# Fitting a helical minibinder to an S18 acetyltransferase

A surface that mixes exposed aromatic and aliphatic side chains with charged groups and open loop backbone poses a chemical problem: a binder has to cover the greasy parts without leaving buried polar groups unpaired. Here that surface belonged to ribosomal protein S18-alanine N-acetyltransferase from Wielerella bovis, and the binder was a 63-residue miniprotein.

Target sequence: MIHISHATSEQLPEIMAIDAATNSSAWSLAWWQSVLQSDLDTVLVAQNKQGAILAFIVWQTIVDEMELHLIATATKYRQQGIAQMLMQEMFQAASTANIVRIMLEVRASNHAAQNLYRKLGFSATAVRQKYYRDGEDAVLMEKII

Starting binder: MSEKLRKLLEKMEEFLEKLKEFMEELKENLDDIDPDAREKYIKGTYSYDHKKKKYDELVKKNQ

All binding outcomes below were computed from predicted structures, and nothing was measured. A script made each variant from the best design so far, called the template. The starting design could not be placed on the target with confidence.

## 1. M12R and K43E

In the M12R/K43E variant, the binder's predicted hold on the target was weaker. The substitutions added a charge to helix 1 and reversed one in helix 2. Neither design had a reliable pose, so contacts could not explain the difference.

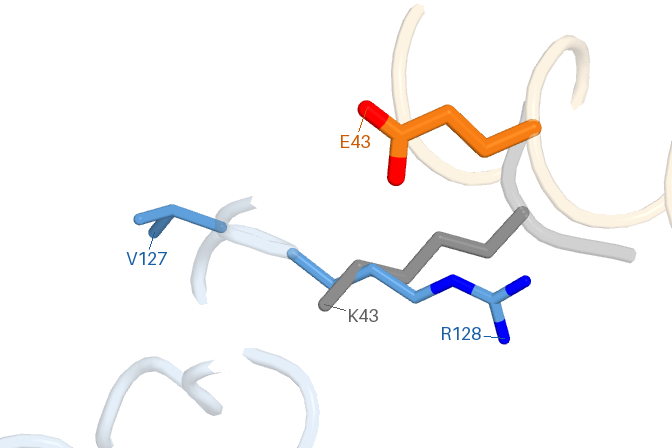
K43E near target Val127 and Arg128, with the old binder laid onto the new pose, the old side chain gray, the new one orange and target residues blue. Throughout, dashed lines are the polar contacts of just the one model drawn; the text goes by what most predictions agree on, which may be fewer bonds.

## 2. P35S and K40T

With P35S and K40T, modelled binding deteriorated. Small hydroxyl side chains replaced a rigid proline and a long lysine in helix 2, but the placement stayed uncertain and their effects could not be separated.

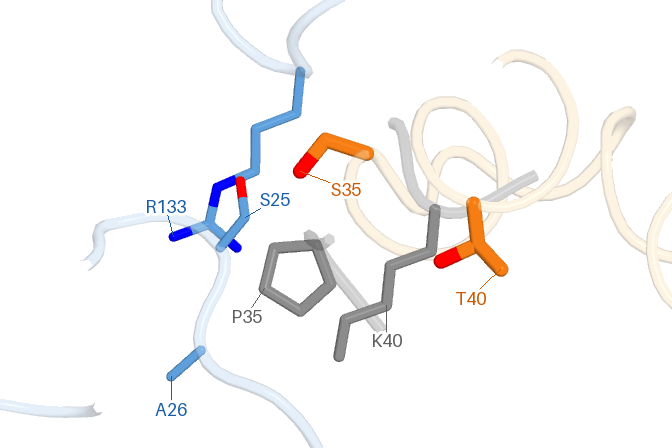
P35S and K40T with target Ser25, Ala26 and Arg133.

## 3. I42Y

The I42Y variant underperformed the template in predicted binding. A branched aliphatic side chain in helix 2 became a larger phenol, with no dependable contacts to interpret before or after.

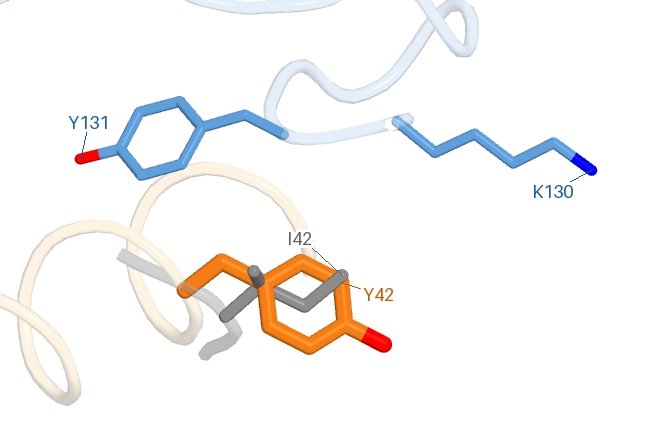
I42Y beside target Lys130 and Tyr131.

## 4. D36S

In the D36S variant, the computed hold was essentially unchanged. Binder Ser36, in helix 2, grazed target Arg133, whereas the aspartate design had no trustworthy placement. The starting design remained the template.

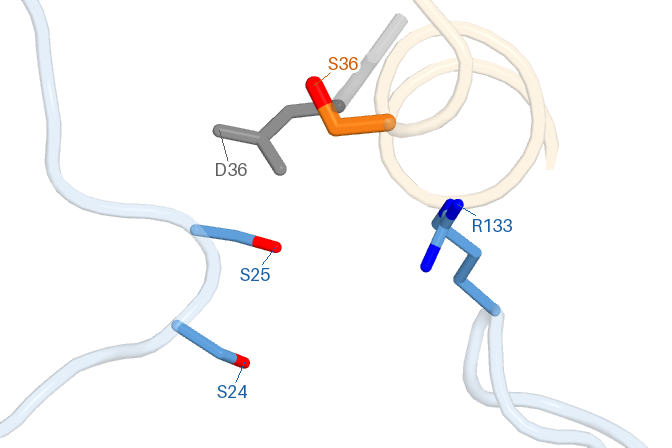
D36S with target Ser24, Ser25 and Arg133.

## 5. K11A

With K11A, predicted binding improved. The previously unsettled binder now had a pose, with its Ala11 in helix 1 resting against target Leu40. A methyl group probably suited that hydrophobic neighbour better than a long, charged lysine. This variant became the template.

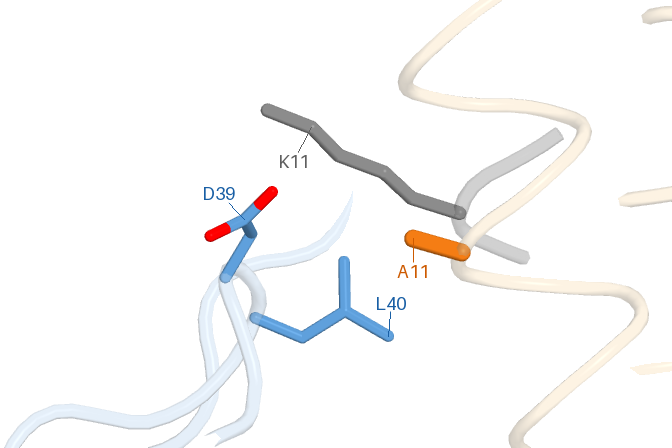
K11A near target Asp39 and Leu40.

## 6. R38L

The R38L variant fell far short of the template in modelled binding. Binder Arg38, in helix 2, had hydrogen-bonded to the backbone of target Lys130. A leucine side chain cannot make that bond, which may explain why the variant had no reliable pose.

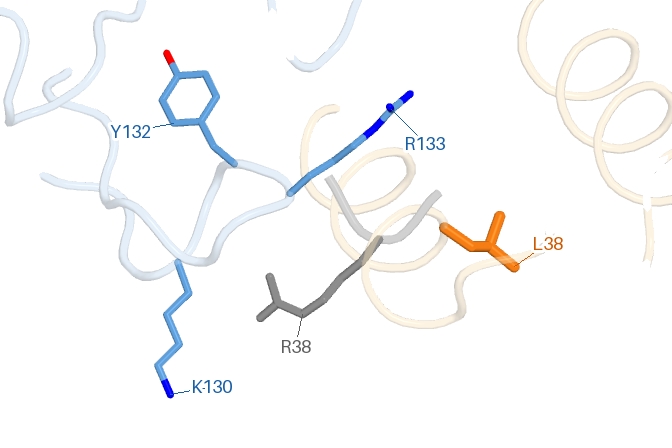
R38L with target Lys130, Tyr132 and Arg133.

## 7. P35K

In the P35K variant, the expected hold was weaker. Binder Pro35, early in helix 2, had only brushed target Arg133. Lysine packed against it, and binder Lys40 gained a hydrogen bond to the backbone of target Ala26. These gains did not explain the decline; losing proline's rigidity or pairing two positive charges may have outweighed them.

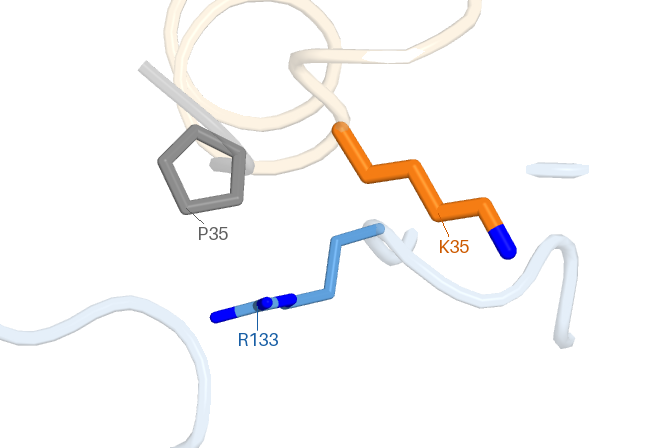
P35K beside target Arg133.

## 8. F15R and K43S

With F15R and K43S, predicted binding deteriorated sharply. Binder Phe15 in helix 1 had lain against target Trp31 and Leu40, and binder Lys43 in helix 2 against target Tyr131 and Tyr132. Afterwards the pose was uncertain. Placing a charge on the hydrophobic patch, shortening the chain beside the tyrosines, or both could have been responsible.

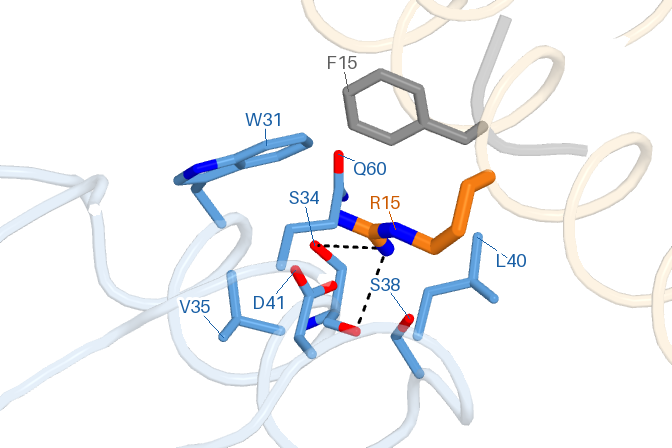
F15R among target residues including Trp31, Leu40 and Gln60.

## 9. Y46V

The Y46V variant greatly underperformed the template in computed binding. Binder Tyr46, in helix 2, had packed against target Arg128 and Tyr131, and with valine no convincing placement remained. Valine was probably too short to replace the ring, and its β-branching also suits helices poorly.

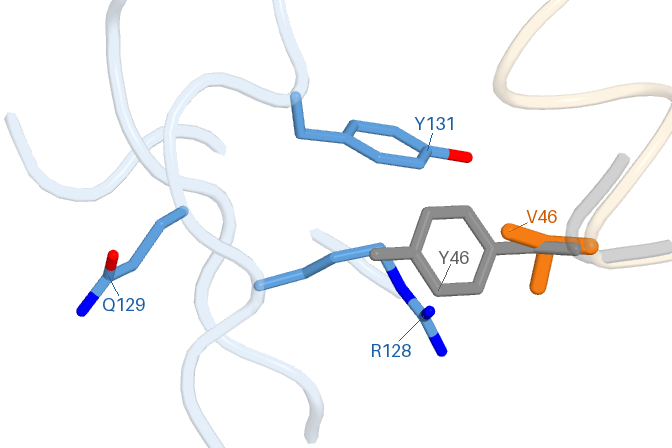
Y46V with target Arg128, Gln129 and Tyr131.

## 10. P35W

In the P35W variant, the predicted hold was much weaker. Binder Pro35 had made only a glancing contact with target Arg133, yet tryptophan left the whole pose in doubt. Since variants carrying serine or lysine here also lost ground, proline may have mattered mainly for shaping the start of helix 2.

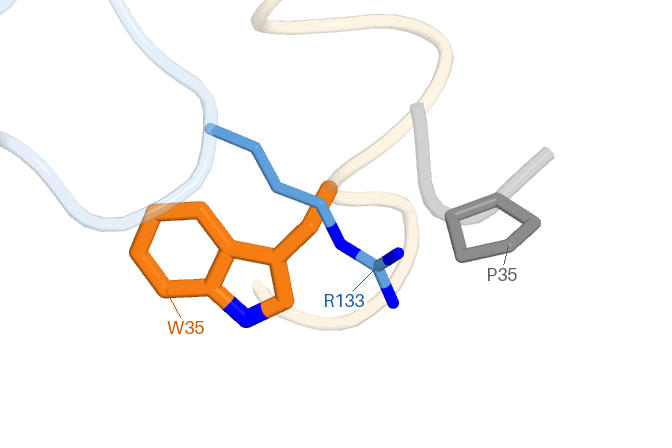
P35W near target Arg133, with the variant laid onto the earlier design's pose.

## 11. F22H

With F22H, modelled binding improved. Both rings at this helix 1 position packed against target Trp31. Elsewhere, binder Leu19 gained contact with that tryptophan, while binder Lys40 met target Ser25 and hydrogen-bonded to the backbone of target Ala26. The smaller, more polar ring may have let the helices settle differently. F22H joined K11A in the template.

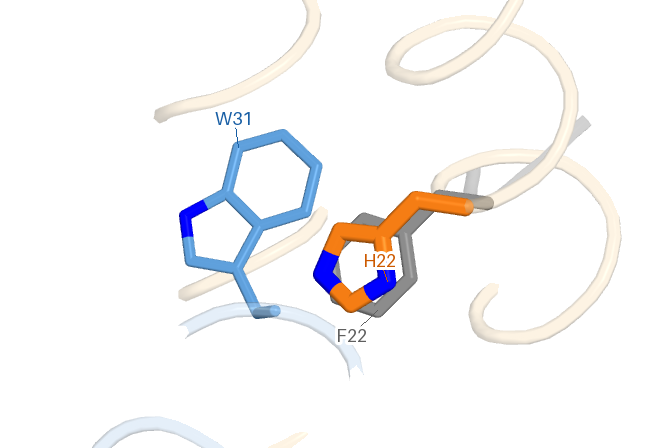
F22H beside target Trp31.

## 12. E39Q

The E39Q variant trailed the template in predicted binding. Binder Glu39, in helix 2, had contacted target Tyr132 and Arg133 and hydrogen-bonded to the latter's backbone. Glutamine kept the tyrosine contact but bonded to target Ser25 instead. Binder Lys43 gained a salt bridge to target Glu105, while binder Ile42 left target Tyr131. The carboxylate seemed better suited than a neutral amide to engaging the arginine-bearing loop.

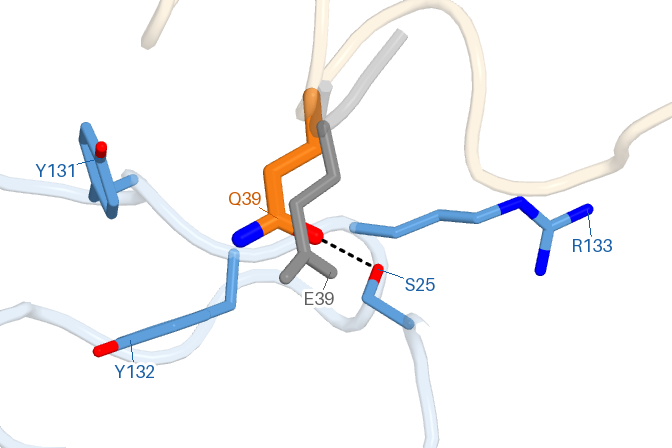
E39Q with target Ser25, Tyr131, Tyr132 and Arg133.

## 13. I42V and H50K

In the I42V/H50K variant, the computed hold was about the same. In helix 2, binder Val42 retained little of isoleucine's contact with target Tyr131, and binder Lys50 exchanged histidine's hydrogen bond to target Glu65 for a salt bridge to target Glu67. Binder Met12 reached target Ile62, but binder Lys54 lost that residue and its salt bridges to target Asp64 and Glu65. Gains and losses apparently cancelled, and the template was kept.

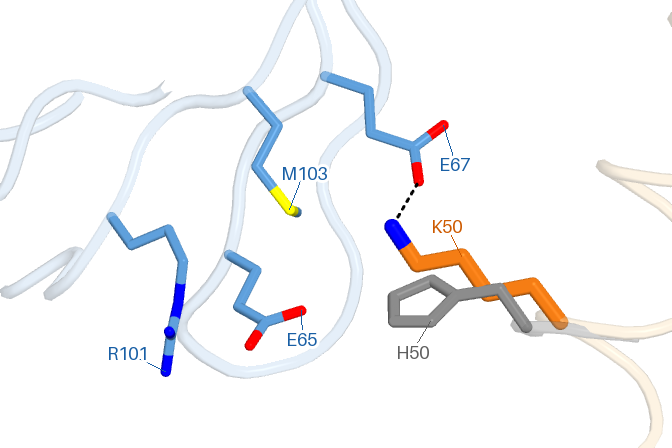
H50K with target Glu65, Glu67, Arg101 and Met103.

## 14. D36V and E39A

With D36V and E39A, predicted binding deteriorated steeply. Binder Asp36 had rested on target Ser25, and binder Glu39 had engaged target Tyr132 and Arg133. Without these helix 2 acids, the binder had no dependable placement. Losing the glutamate's backbone hydrogen bond plausibly contributed, as with E39Q, though neither substitution was tested alone.

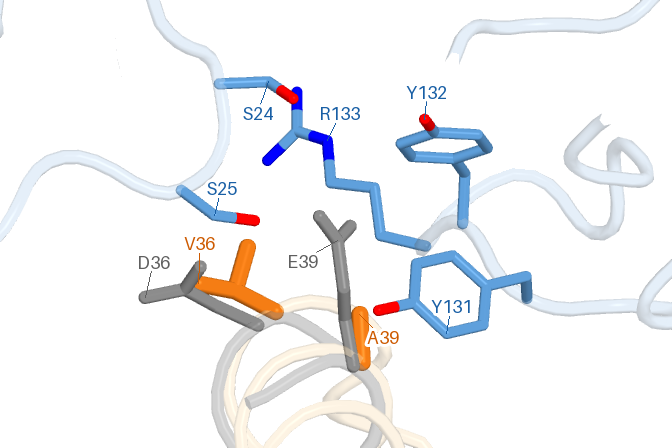
D36V and E39A with target Ser24, Ser25, Tyr131, Tyr132 and Arg133.

## 15. I33G and K60A

The I33G/K60A variant far outperformed the template in modelled binding. Neither binder position, 33 in the loop or 60 in helix 2, touched the target steadily before or after. Binder Glu39 gained contact with target Ser25, binder Lys40 switched from packing against that serine to hydrogen-bonding with it, and binder Leu19 eased away from target Trp31. The effect was presumably indirect, perhaps through a freer turn or a steadier helix. Both substitutions entered the template.

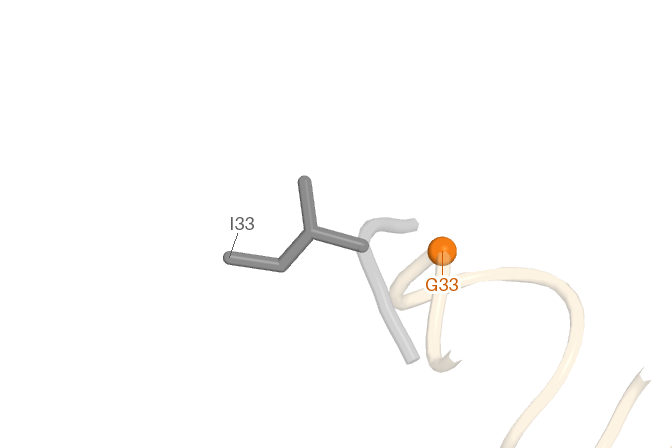
I33G, with no target residue close enough to be drawn.

## 16. M12F and K43Q

In the M12F/K43Q variant, the expected hold was far weaker. In helix 1, binder Met12 had contacted target Leu40 and Val63, whereas phenylalanine met target Ile62. In helix 2, binder Gln43 kept lysine's contact with target Tyr131 and bonded to its backbone, but lost target Tyr132.

Binder Glu39, Tyr46 and His50 gained interactions with target Ser25, Gln129 and Met103, respectively. However, binder Ala11 left target Leu40, and binder Phe15 and His22 left target Trp31. This suggested that helix 1 had slipped off its hydrophobic patch, through either substitution or both.

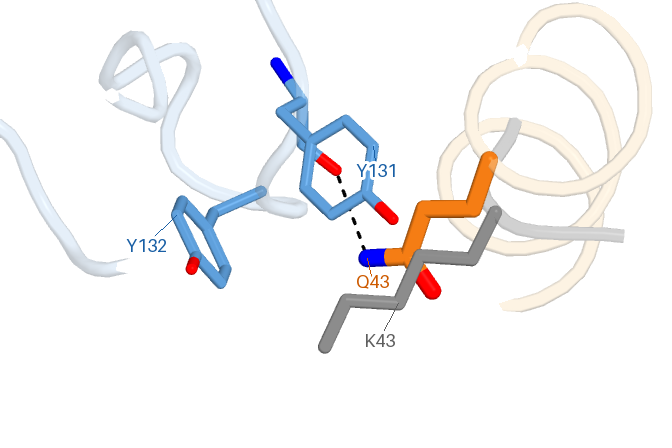
K43Q beside target Tyr131 and Tyr132.

## 17. I42Y

With I42Y, now on the updated template, predicted binding deteriorated. Binder Ile42 had packed against target Tyr131, but tyrosine found no lasting partner, and binder Glu39 and Lys40 lost their interactions with target Ser25. The ring probably fitted this helix 2 position less well than a compact aliphatic group.

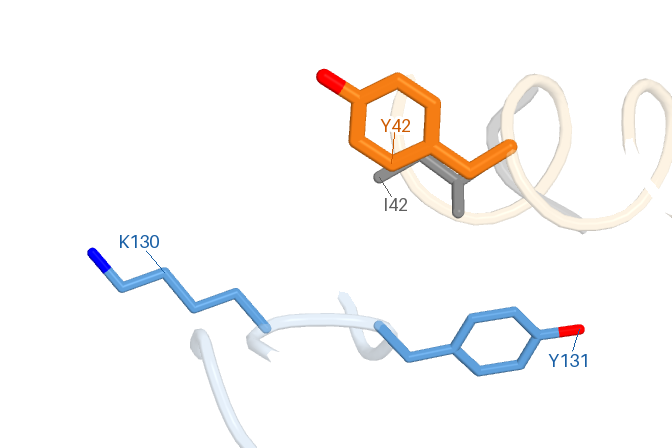
I42Y near target Lys130 and Tyr131.

## 18. L19M

The L19M variant underperformed the template in computed binding. Binder Leu19, in helix 1, had only skimmed target Trp31, whereas methionine packed against it. The contacts did not explain the decline.

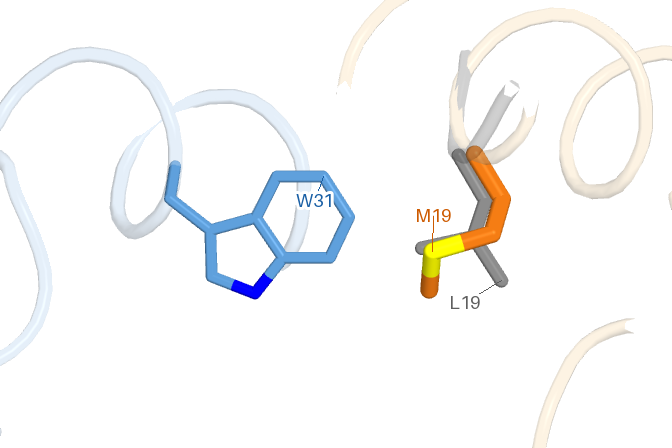
L19M beside target Trp31.

## 19. K43R

In the K43R variant, the predicted hold was roughly unchanged. Binder Lys43, in helix 2, had lain against target Tyr131 and Tyr132. Arginine kept only the former, adding a hydrogen bond to it and a salt bridge to target Glu105. Binder Glu39 and Lys40 lost their interactions with target Ser25, possibly offsetting those gains. The template kept its lysine.

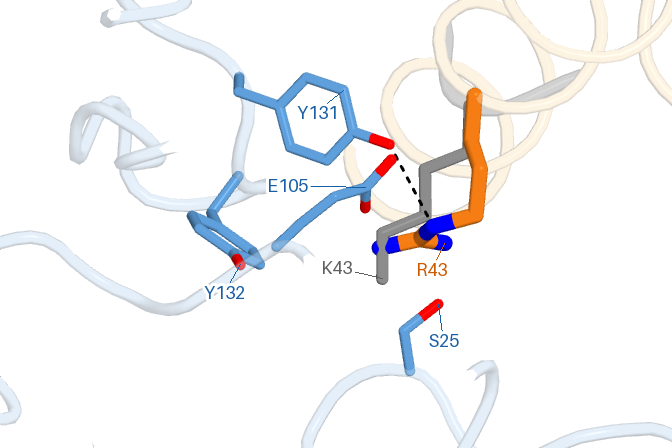
K43R with target Ser25, Glu105, Tyr131 and Tyr132.

## The resulting design

The best design was variant 15, carrying K11A, F22H, I33G and K60A. Its predicted binding was far better than that of the starting design, and its interface was modelled with confidence.

Final binder: MSEKLRKLLEAMEEFLEKLKEHMEELKENLDDGDPDAREKYIKGTYSYDHKKKKYDELVAKNQ

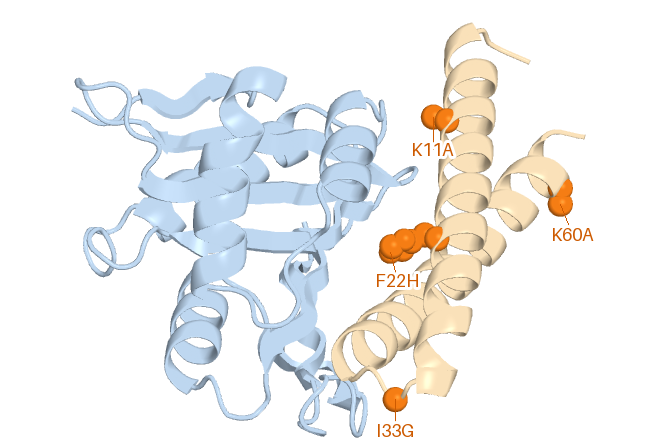
The whole final complex, with the target pale blue, the binder pale orange and side chains that differ from the start as orange spheres.

## What this target wanted from a binder

On helix 1, the predictions favored uncharged side chains over the target's hydrophobic patch. Small binder Ala11 and flexible Met12 covered target Leu40, while the rings of binder Phe15 and His22 met target Trp31.

On helix 2, they favored polar groups able to reach loop backbone: binder Arg38, Glu39 and Lys40 bonded to target Lys130, Arg133 and Ala26, respectively. Around target Tyr131, the binder did best with a compact aliphatic residue at 42, a long basic one at 43 and an aromatic one at 46. Further along, binder His50, Lys51 and Lys54 complemented the acidic patch of target Asp64, Glu65 and Glu67, although none was varied alone. Binder Asp36 paired with target Arg133, but serine had been tolerated there in the starting design.

The predictions disfavored replacing binder Pro35, removing the charge at 38 or 39, enlarging 42 to tyrosine and shrinking 46 to valine. Extra contacts alone were a poor guide, and the largest predicted gain came from a pair of substitutions to smaller residues away from the interface.